How does a small helical protein hold on to a surface that mixes charged and greasy chemistry? The target, a DUF4258 domain-containing protein from the Microgenomates group, presents a helix rich in ionizable side chains, a strand surface with both aromatic and charged residues, and an adjoining loop. Any polar group buried there gives up water and needs a partner in return. Every structure and effect discussed here is computed, and none comes from a binding measurement.

The target sequence: MGFKYGNAIWTDHALQRLKERGLKIEVALAAFNSPQESRPGNIPGSTVYYRTWENDRVEVVGKQNEKGEWIILSVWSRKVENSKWTGKLPWWKSLLKEILGK

The starting design, a 72-residue minibinder: SQYQQTAAAALAAGISAEDAQHYLNLPYLRQYHINDFRRARSRRDRDFAMDEIRDYSRKIREFERRVRRAQQ

Backbone model:
């Protein structure tokens, strides 16, 4: 069974990956809903959604089931060298404030 | 394919369709990290990708053992 969060159902594997990578589900959801880039995934019928904040690139694999519901199959993040840190709140804290509202 | 045959055997042995489908996804998920390993420009990125590849390979083997045990 999956865990419903936001507009998607998260597989046990995806939840485990979030935990292993210290990645907040809200951040992965934001990458899924507001990606900078998307590409067809390796799993048939899947799409990979990409978003980079500062030096963290988040990648989310999603696929729709027969009912049209979005299933998040896996997530991960990695460090990238193309960002400068501004010294303010960690970017994910600022993003969480935007996602959750005020 | 070998993966499809194992998934079918899993279903016949009473393993859930959800778990069998996850097994079928594992080689595809591993492939992202194989691709990253091939493109890695640093030791850190290469090591990260290799760890992921090994983890998925272990999950594949563990499921295959589970199926064999379920078949007796």
């Amino acid at each position: 069974m999956g865990f419903k969060y936001g507009n998607a159902i998260w597989t046990d594997h995806a939840l485990q990956r979030l935990k292993e990578r210290g990645l907040k589900i809200e951040v992965a959801l934001a990458a899924f809903n507001s990606p900078q880039e998307s590409r067809p995934g390796n799993i048939p019928g899947s799409t990979v959604y990409y978003r980079t904040w500062e030096n963290d690139r988040v990648e989310v694999v999603g696929k729709q089931n027969e009912k049209g519901e979005w299933i998040i199959l896996s997530v991960w993040s990695r460090k990238v060298e193309n960002s400068k840190w501004t010294g303010k709140l960690p970017w994910w804290k600022s993003l969480l404030k935007e996602i959750l509202g005020k | 394919s070998q993966y499809q045959q194992t998934a079918a055997a899993a279903l016949a042995a009473g393993i859930s369709a959800e778990d069998a489908q996850h097994y079928l996804n594992l080689p595809y998920l591993r492939q992202y990290h194989i691709n990253d390993f091939r493109r890695a420009r640093s030791r850190r990125d290469r090591d990260f990708a290799m760890d992921e590849i090994r983890d998925y390979s272990r999950k594949i083997r563990e499921f295959e053992r589970r199926v064999r045990r379920a078949q007796q």

The binder meets the target with its second and third helices. Each step mutates the incumbent, the best design so far, and is judged against it. Mutations always refer to binder residues.

Y28→W yields a binder predicted to grip the target less firmly than the incumbent. Y28, in the second helix, lies against the target loop of N42, I43 and P44, with a backbone hydrogen bond to N42. The tryptophan variant has no reliably modelled placement; perhaps its double ring is too bulky for this loop.

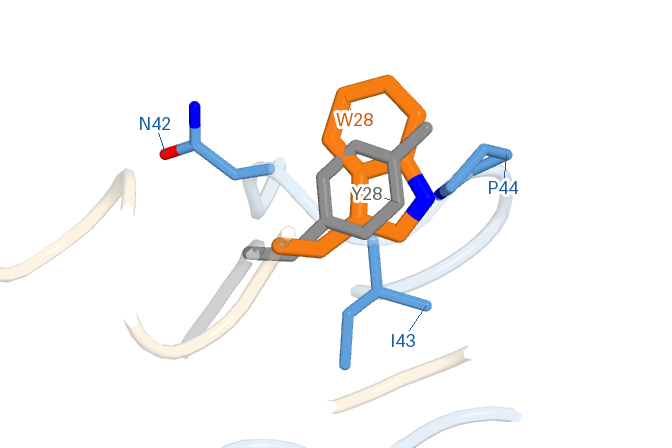
Y28→W beside target N42, I43 and P44, with the old side chain gray, the new one orange and target residues blue. These views use one predicted model apiece and draw its polar contacts as dashes; the discussion ignores those that don't recur across predictions.

If the binder is given L29→F, it is predicted to bind worse. The neighboring L29 rests on target I43 and S74. Phenylalanine is also hydrophobic, but the complex becomes uncertain, suggesting that shape matters here as well as greasiness.

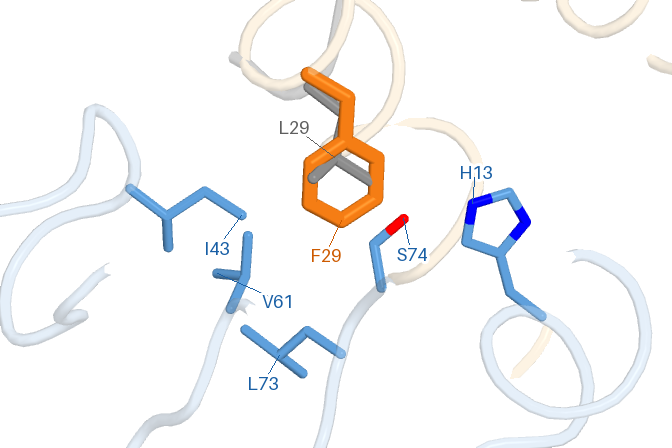
L29→F with target H13, I43, V61, L73 and S74.

Predicted binding after N25→I + Y28→F + F48→D is far worse than the incumbent's. N25 and Y28 both touch target I43, while F48, in the third helix, leans on target R21. Two polar groups disappear, a ring becomes an acid, and no convincing complex emerges. The blame cannot be divided.

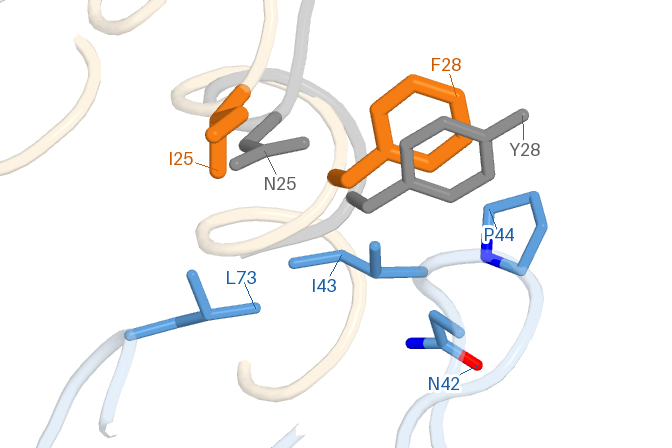
Y28→F and N25→I near target N42, I43, P44 and L73.

E18→D + F48→T + D55→N yields a much weaker predicted grip. Binder E18 hydrogen-bonds to the backbone of target M1, and D55 forms a salt bridge with target R17. This step shortens the first acid, neutralizes the second and removes the F48 ring. Any of these could explain why the binder no longer settles into a clear position.

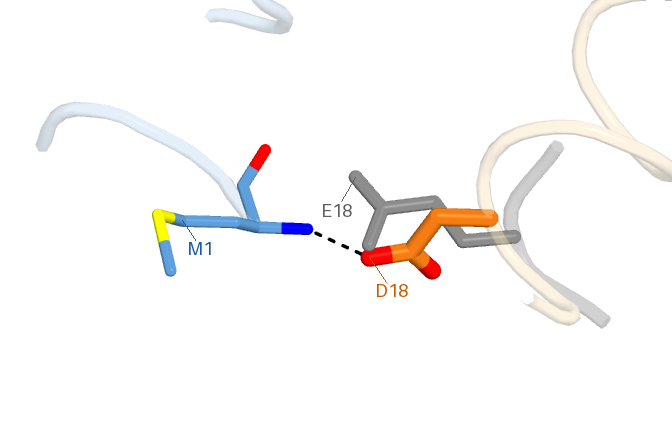
E18→D beside target M1.

Given N25→M, the binder is expected to bind far worse. Methionine might seem a natural partner for target I43, which N25 touches, yet the modelled docking becomes unreliable. A hydrophobic neighbor does not guarantee room for a longer side chain.

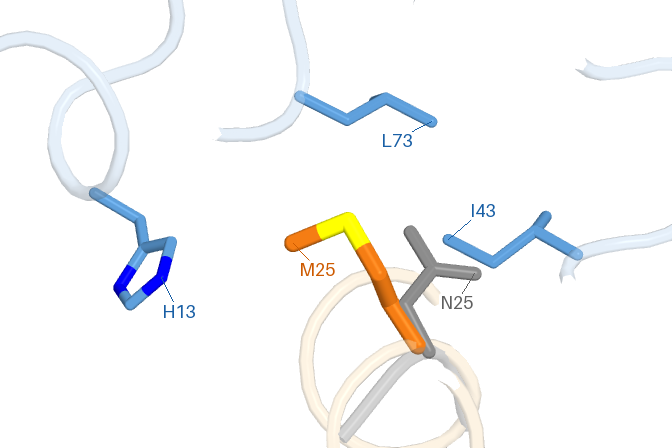
N25→M, laid onto the earlier design's pose, with target H13, I43 and L73.

Binding after Y56→A is expected to fall far below the incumbent's. Y56, in the third helix, presses against target H13 and hydrogen-bonds to both H13 and S74, linking the target's helix to a strand. Alanine can do neither job, and no dependable complex is found.

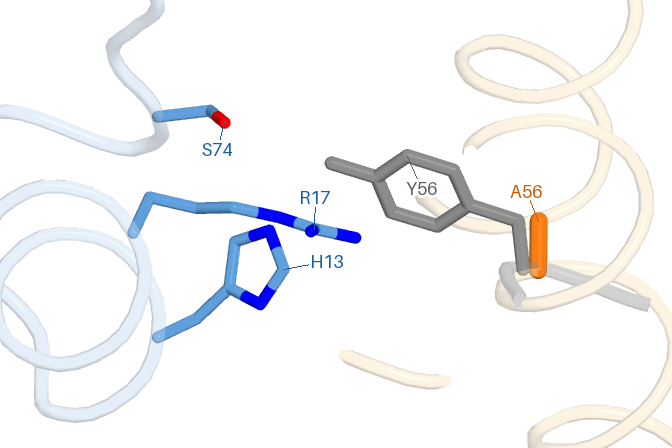
Y56→A, laid onto the earlier design's pose, with target H13, R17 and S74.

H22→E + N25→D + D36→E yields a binder predicted to grip far more firmly, and it becomes the incumbent. Where H22 simply touched target H13, E22 hydrogen-bonds to the backbone of D12 and H13. A carboxylate suits exposed backbone NH groups, which may outweigh having target D12 close to both E22 and binder D19. D25 keeps the contact with target I43. E36 has no consistent partner in this model, whereas D36 paired with target R78 but sat near the like-charged target E59.

Other contacts shift too. Binder Y28 and Y32 give up their hydrogen bonds to target N42, and Y32 now bonds to target Y50 and E59. Binder F48 now lies on target W76, S77 and R78. All three mutations carry forward, and none can be credited alone.

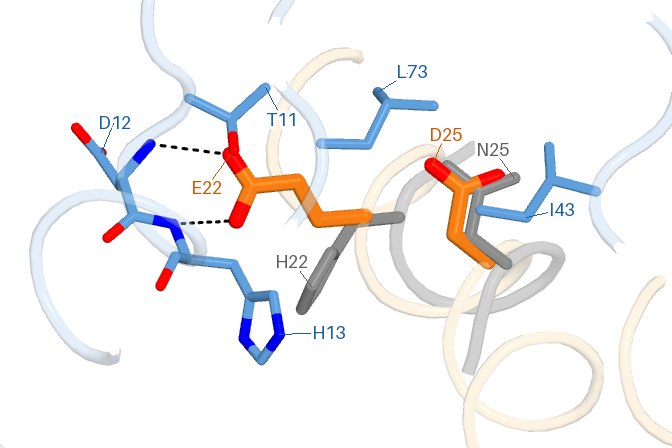
H22→E and N25→D with target T11, D12, H13, I43 and L73.

With Y32→H + D45→L + F48→D, the binder is predicted to bind worse. H32 still touches target W76 and bonds to target E59, and it adds contact with V48, but it loses the bond to Y50. L45 trades a salt bridge with target R78 for contact with E81. D48 only grazes R78, where phenylalanine covered three residues. Each loss is a plausible contributor.

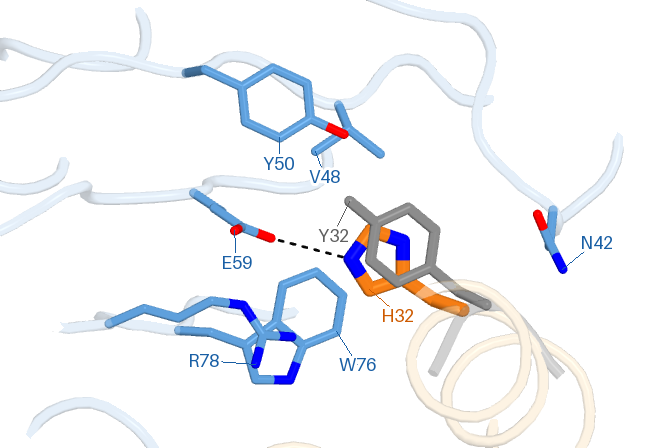
Y32→H among target N42, V48, Y50, E59, W76 and R78.

Predicted binding after D25→I + R44→Q + E52→Q is far poorer than the incumbent's. D25 touches target I43, R44 only brushes target K79, V80 and E81, and E52 forms salt bridges with target R17 and R21. Neutralizing E52 is a reasonable suspect, but position 25 also turns hydrophobic again, and the uncertain complex cannot separate these causes.

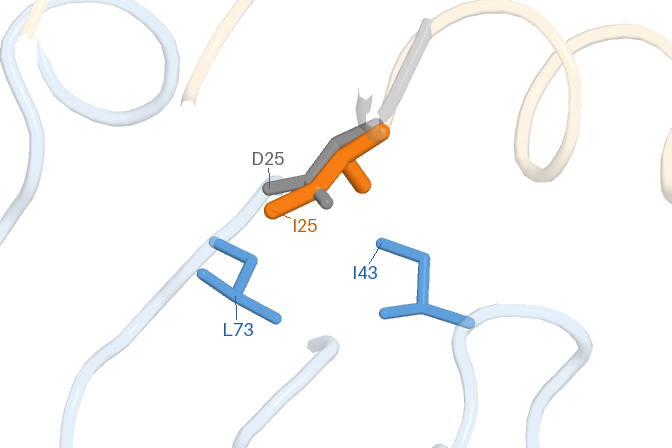
D25→I, laid onto the earlier design's pose, near target I43 and L73.

S57→M yields a binder expected to grip about as firmly as the incumbent, which stays in place. Neither serine nor methionine at this third-helix position makes lasting contact with the target, so the added hydrophobic surface presumably has nothing to work on.

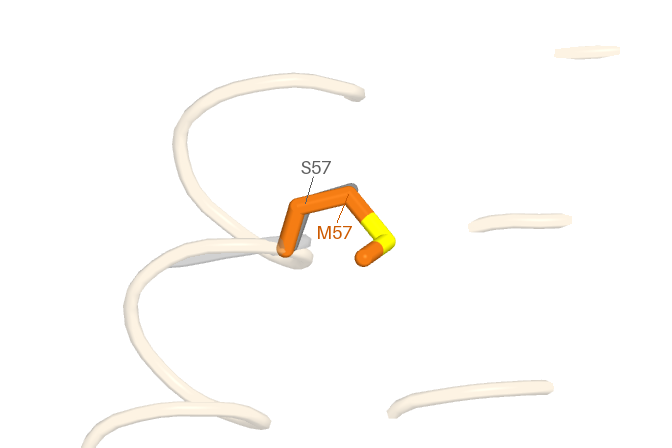
S57→M, with no target residue close enough to be drawn.

If the binder is given Y56→V, it is expected to bind much worse. Valine offers more hydrophobic surface than alanine, but has neither the ring that meets target H13 nor the hydroxyl to bridge H13 and S74. Again the binder's placement is unresolved.

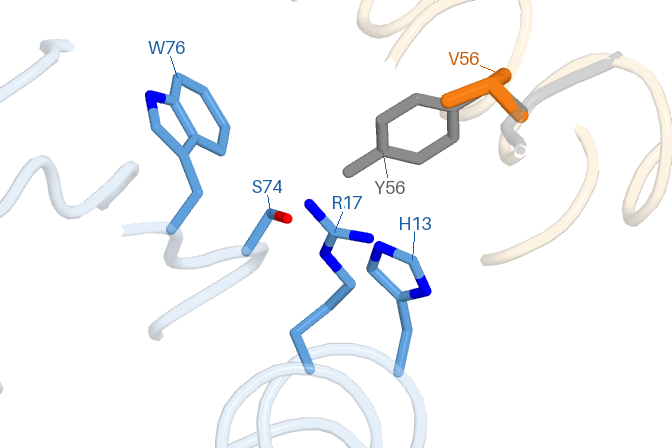
Y56→V, laid onto the earlier design's pose, with target H13, R17, S74 and W76.

Binding after K59→N is predicted to be far worse. Binder K59, in the third helix, lies along target H13 and forms a salt bridge with E20. Asparagine is shorter and neutral, so it probably serves neither partner, and the model finds no secure arrangement.

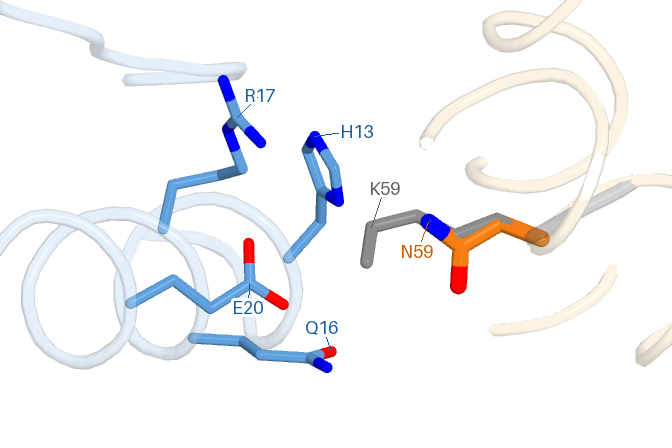
K59→N, laid onto the earlier design's pose, with target H13, Q16, R17 and E20.

Y28→V + F48→L + D55→A yields a far looser predicted grip. It removes the ring on the target's N42 loop, the ring on target W76, S77 and R78, and an acid paired with target R17. Alanine also relieves the closeness of D55 to target E20, but the combination leaves no trustworthy complex to inspect.

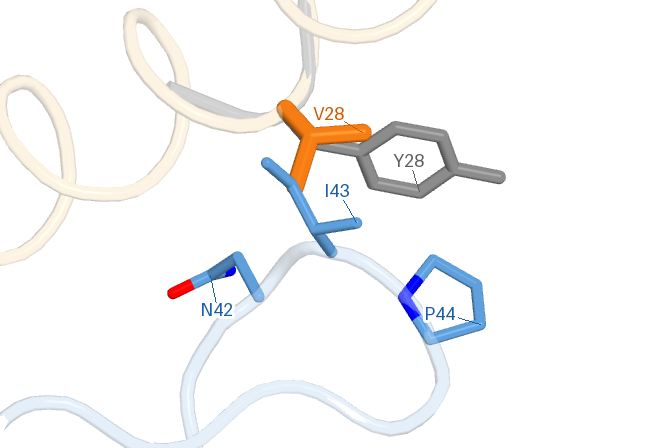
Y28→V, laid onto the earlier design's pose, beside target N42, I43 and P44.

Given F48→D alone, the binder is predicted to bind far worse, with no well-defined position on the target. An acid near target R78 sounds attractive, but apparently cannot replace a ring spread across W76, S77 and R78. The same mutation cost less alongside Y32→H + D45→L, a warning that effects need not add up.

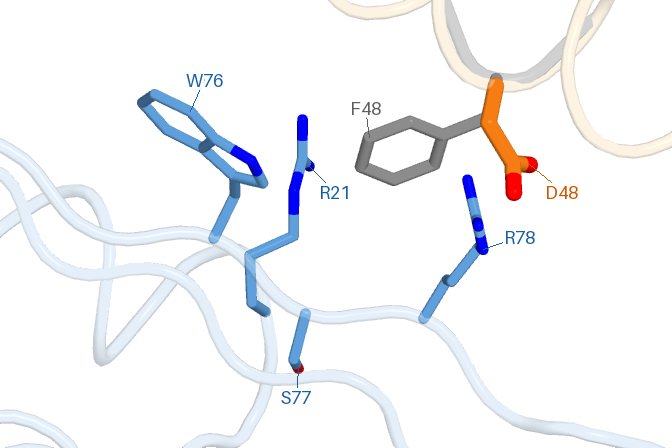
F48→D, laid onto the earlier design's pose, with target R21, W76, S77 and R78.

Computed binding after Y56→Q is far below the incumbent's. Glutamine can form hydrogen bonds, yet the complex is as unresolved as with alanine or valine. Together, the three variants suggest that target H13 and S74 need tyrosine's combination of reach, flat surface and polar tip.

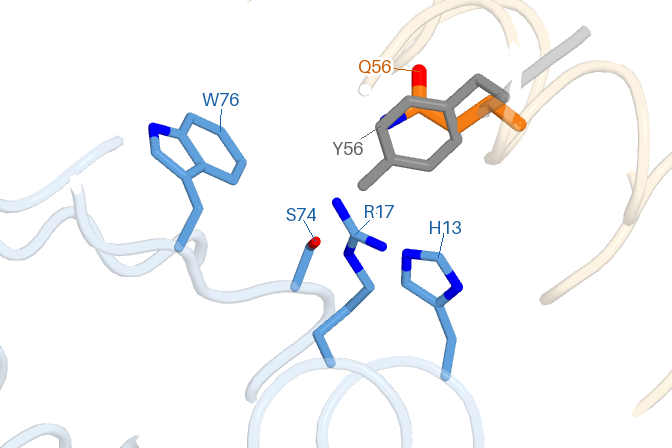
Y56→Q with target H13, R17, S74 and W76.

K59→Y yields a binder predicted to grip more firmly, and it becomes the incumbent. The lysine's salt bridge with target E20 is gone, but tyrosine lies against H13, R17 and E20 and hydrogen-bonds to the latter two. Binder Y56 also gains contact with R17. Read alongside K59→N, this suggests that reach and contact area matter more here than positive charge.

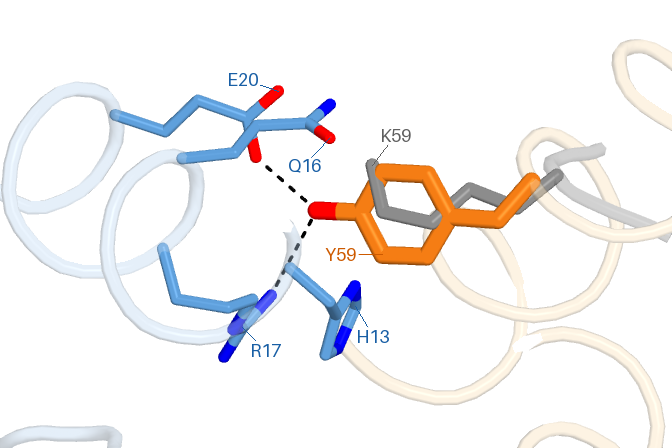
K59→Y with target H13, Q16, R17 and E20.

If the binder is given E36→D + R44→S + F48→E, it is expected to bind worse. In the current incumbent E36 does pair with target R78, and D36 keeps that salt bridge. S44 loses the arginine's contacts with target K79 and E81. E48 touches R78 and K79 and bonds to the K79 backbone, but leaves W76 and S77. The lost contacts at 44 and 48 are the likelier causes, though neither is isolated.

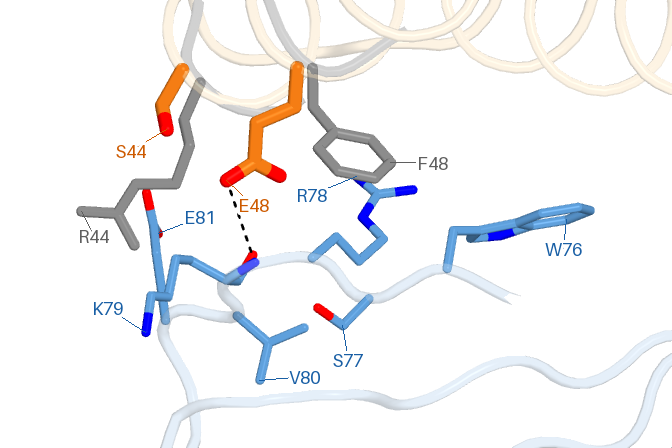
F48→E and R44→S with target W76, S77, R78, K79, V80 and E81.

Predicted binding after Y32→I is far worse than the incumbent's. Isoleucine keeps contact with target W76 and adds N42, but cannot hydrogen-bond to target Y50 or E59. Binder E22 also loses touch with target T11, and L29 with W76. Hydrophobic contact alone seems insufficient at this position.

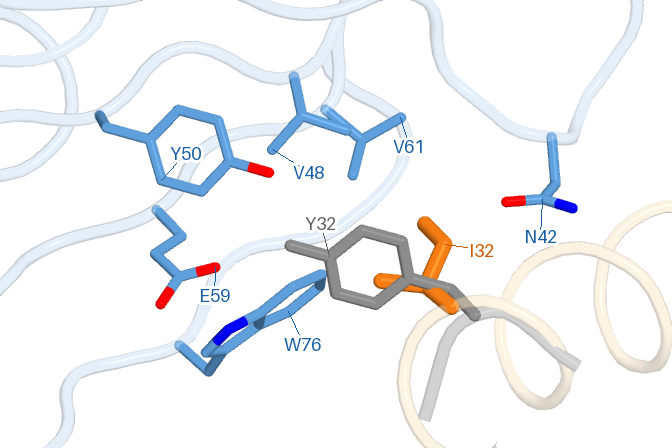
Y32→I among target N42, V48, Y50, E59, V61 and W76.

The best design overall carries H22→E + N25→D + D36→E + K59→Y. It is predicted to bind far better than the starting design, with a confidently modelled interface.

Its sequence: SQYQQTAAAALAAGISAEDAQEYLDLPYLRQYHINEFRRARSRRDRDFAMDEIRDYSRYIREFERRVRRAQQ

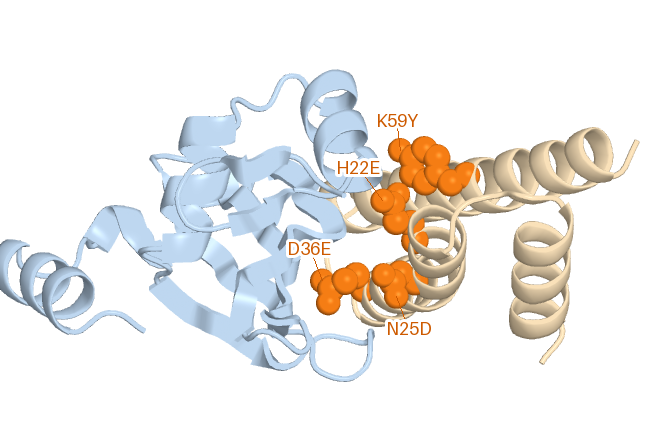
The whole final complex, with the target pale blue, the binder pale orange and the side chains that differ from the start shown as orange spheres.

The predictions favor a binder built around aromatic residues with distinct jobs. Y56 links target H13 and S74, Y59 covers H13, R17 and E20, and Y32 touches W76 while bonding to target Y50 and E59. These three positions suit a ring with a polar tip. F48 supplies a flat face for target W76, S77 and R78, while Y28 and L29 fit against I43 and its surroundings.

Around these, the models favor acids, although the evidence comes from contacts and combined mutations: E22 at the backbone of target D12 and H13, E52 and D55 at R17 and R21, and E36 and D45 at R78. Position 25 appears to prefer a small polar residue. The predictions argue against bulkier side chains at 28 and 29, hydrophobic ones at 25, an acid at 48, and small or purely aliphatic replacements for the tyrosines at 32, 56 and 59.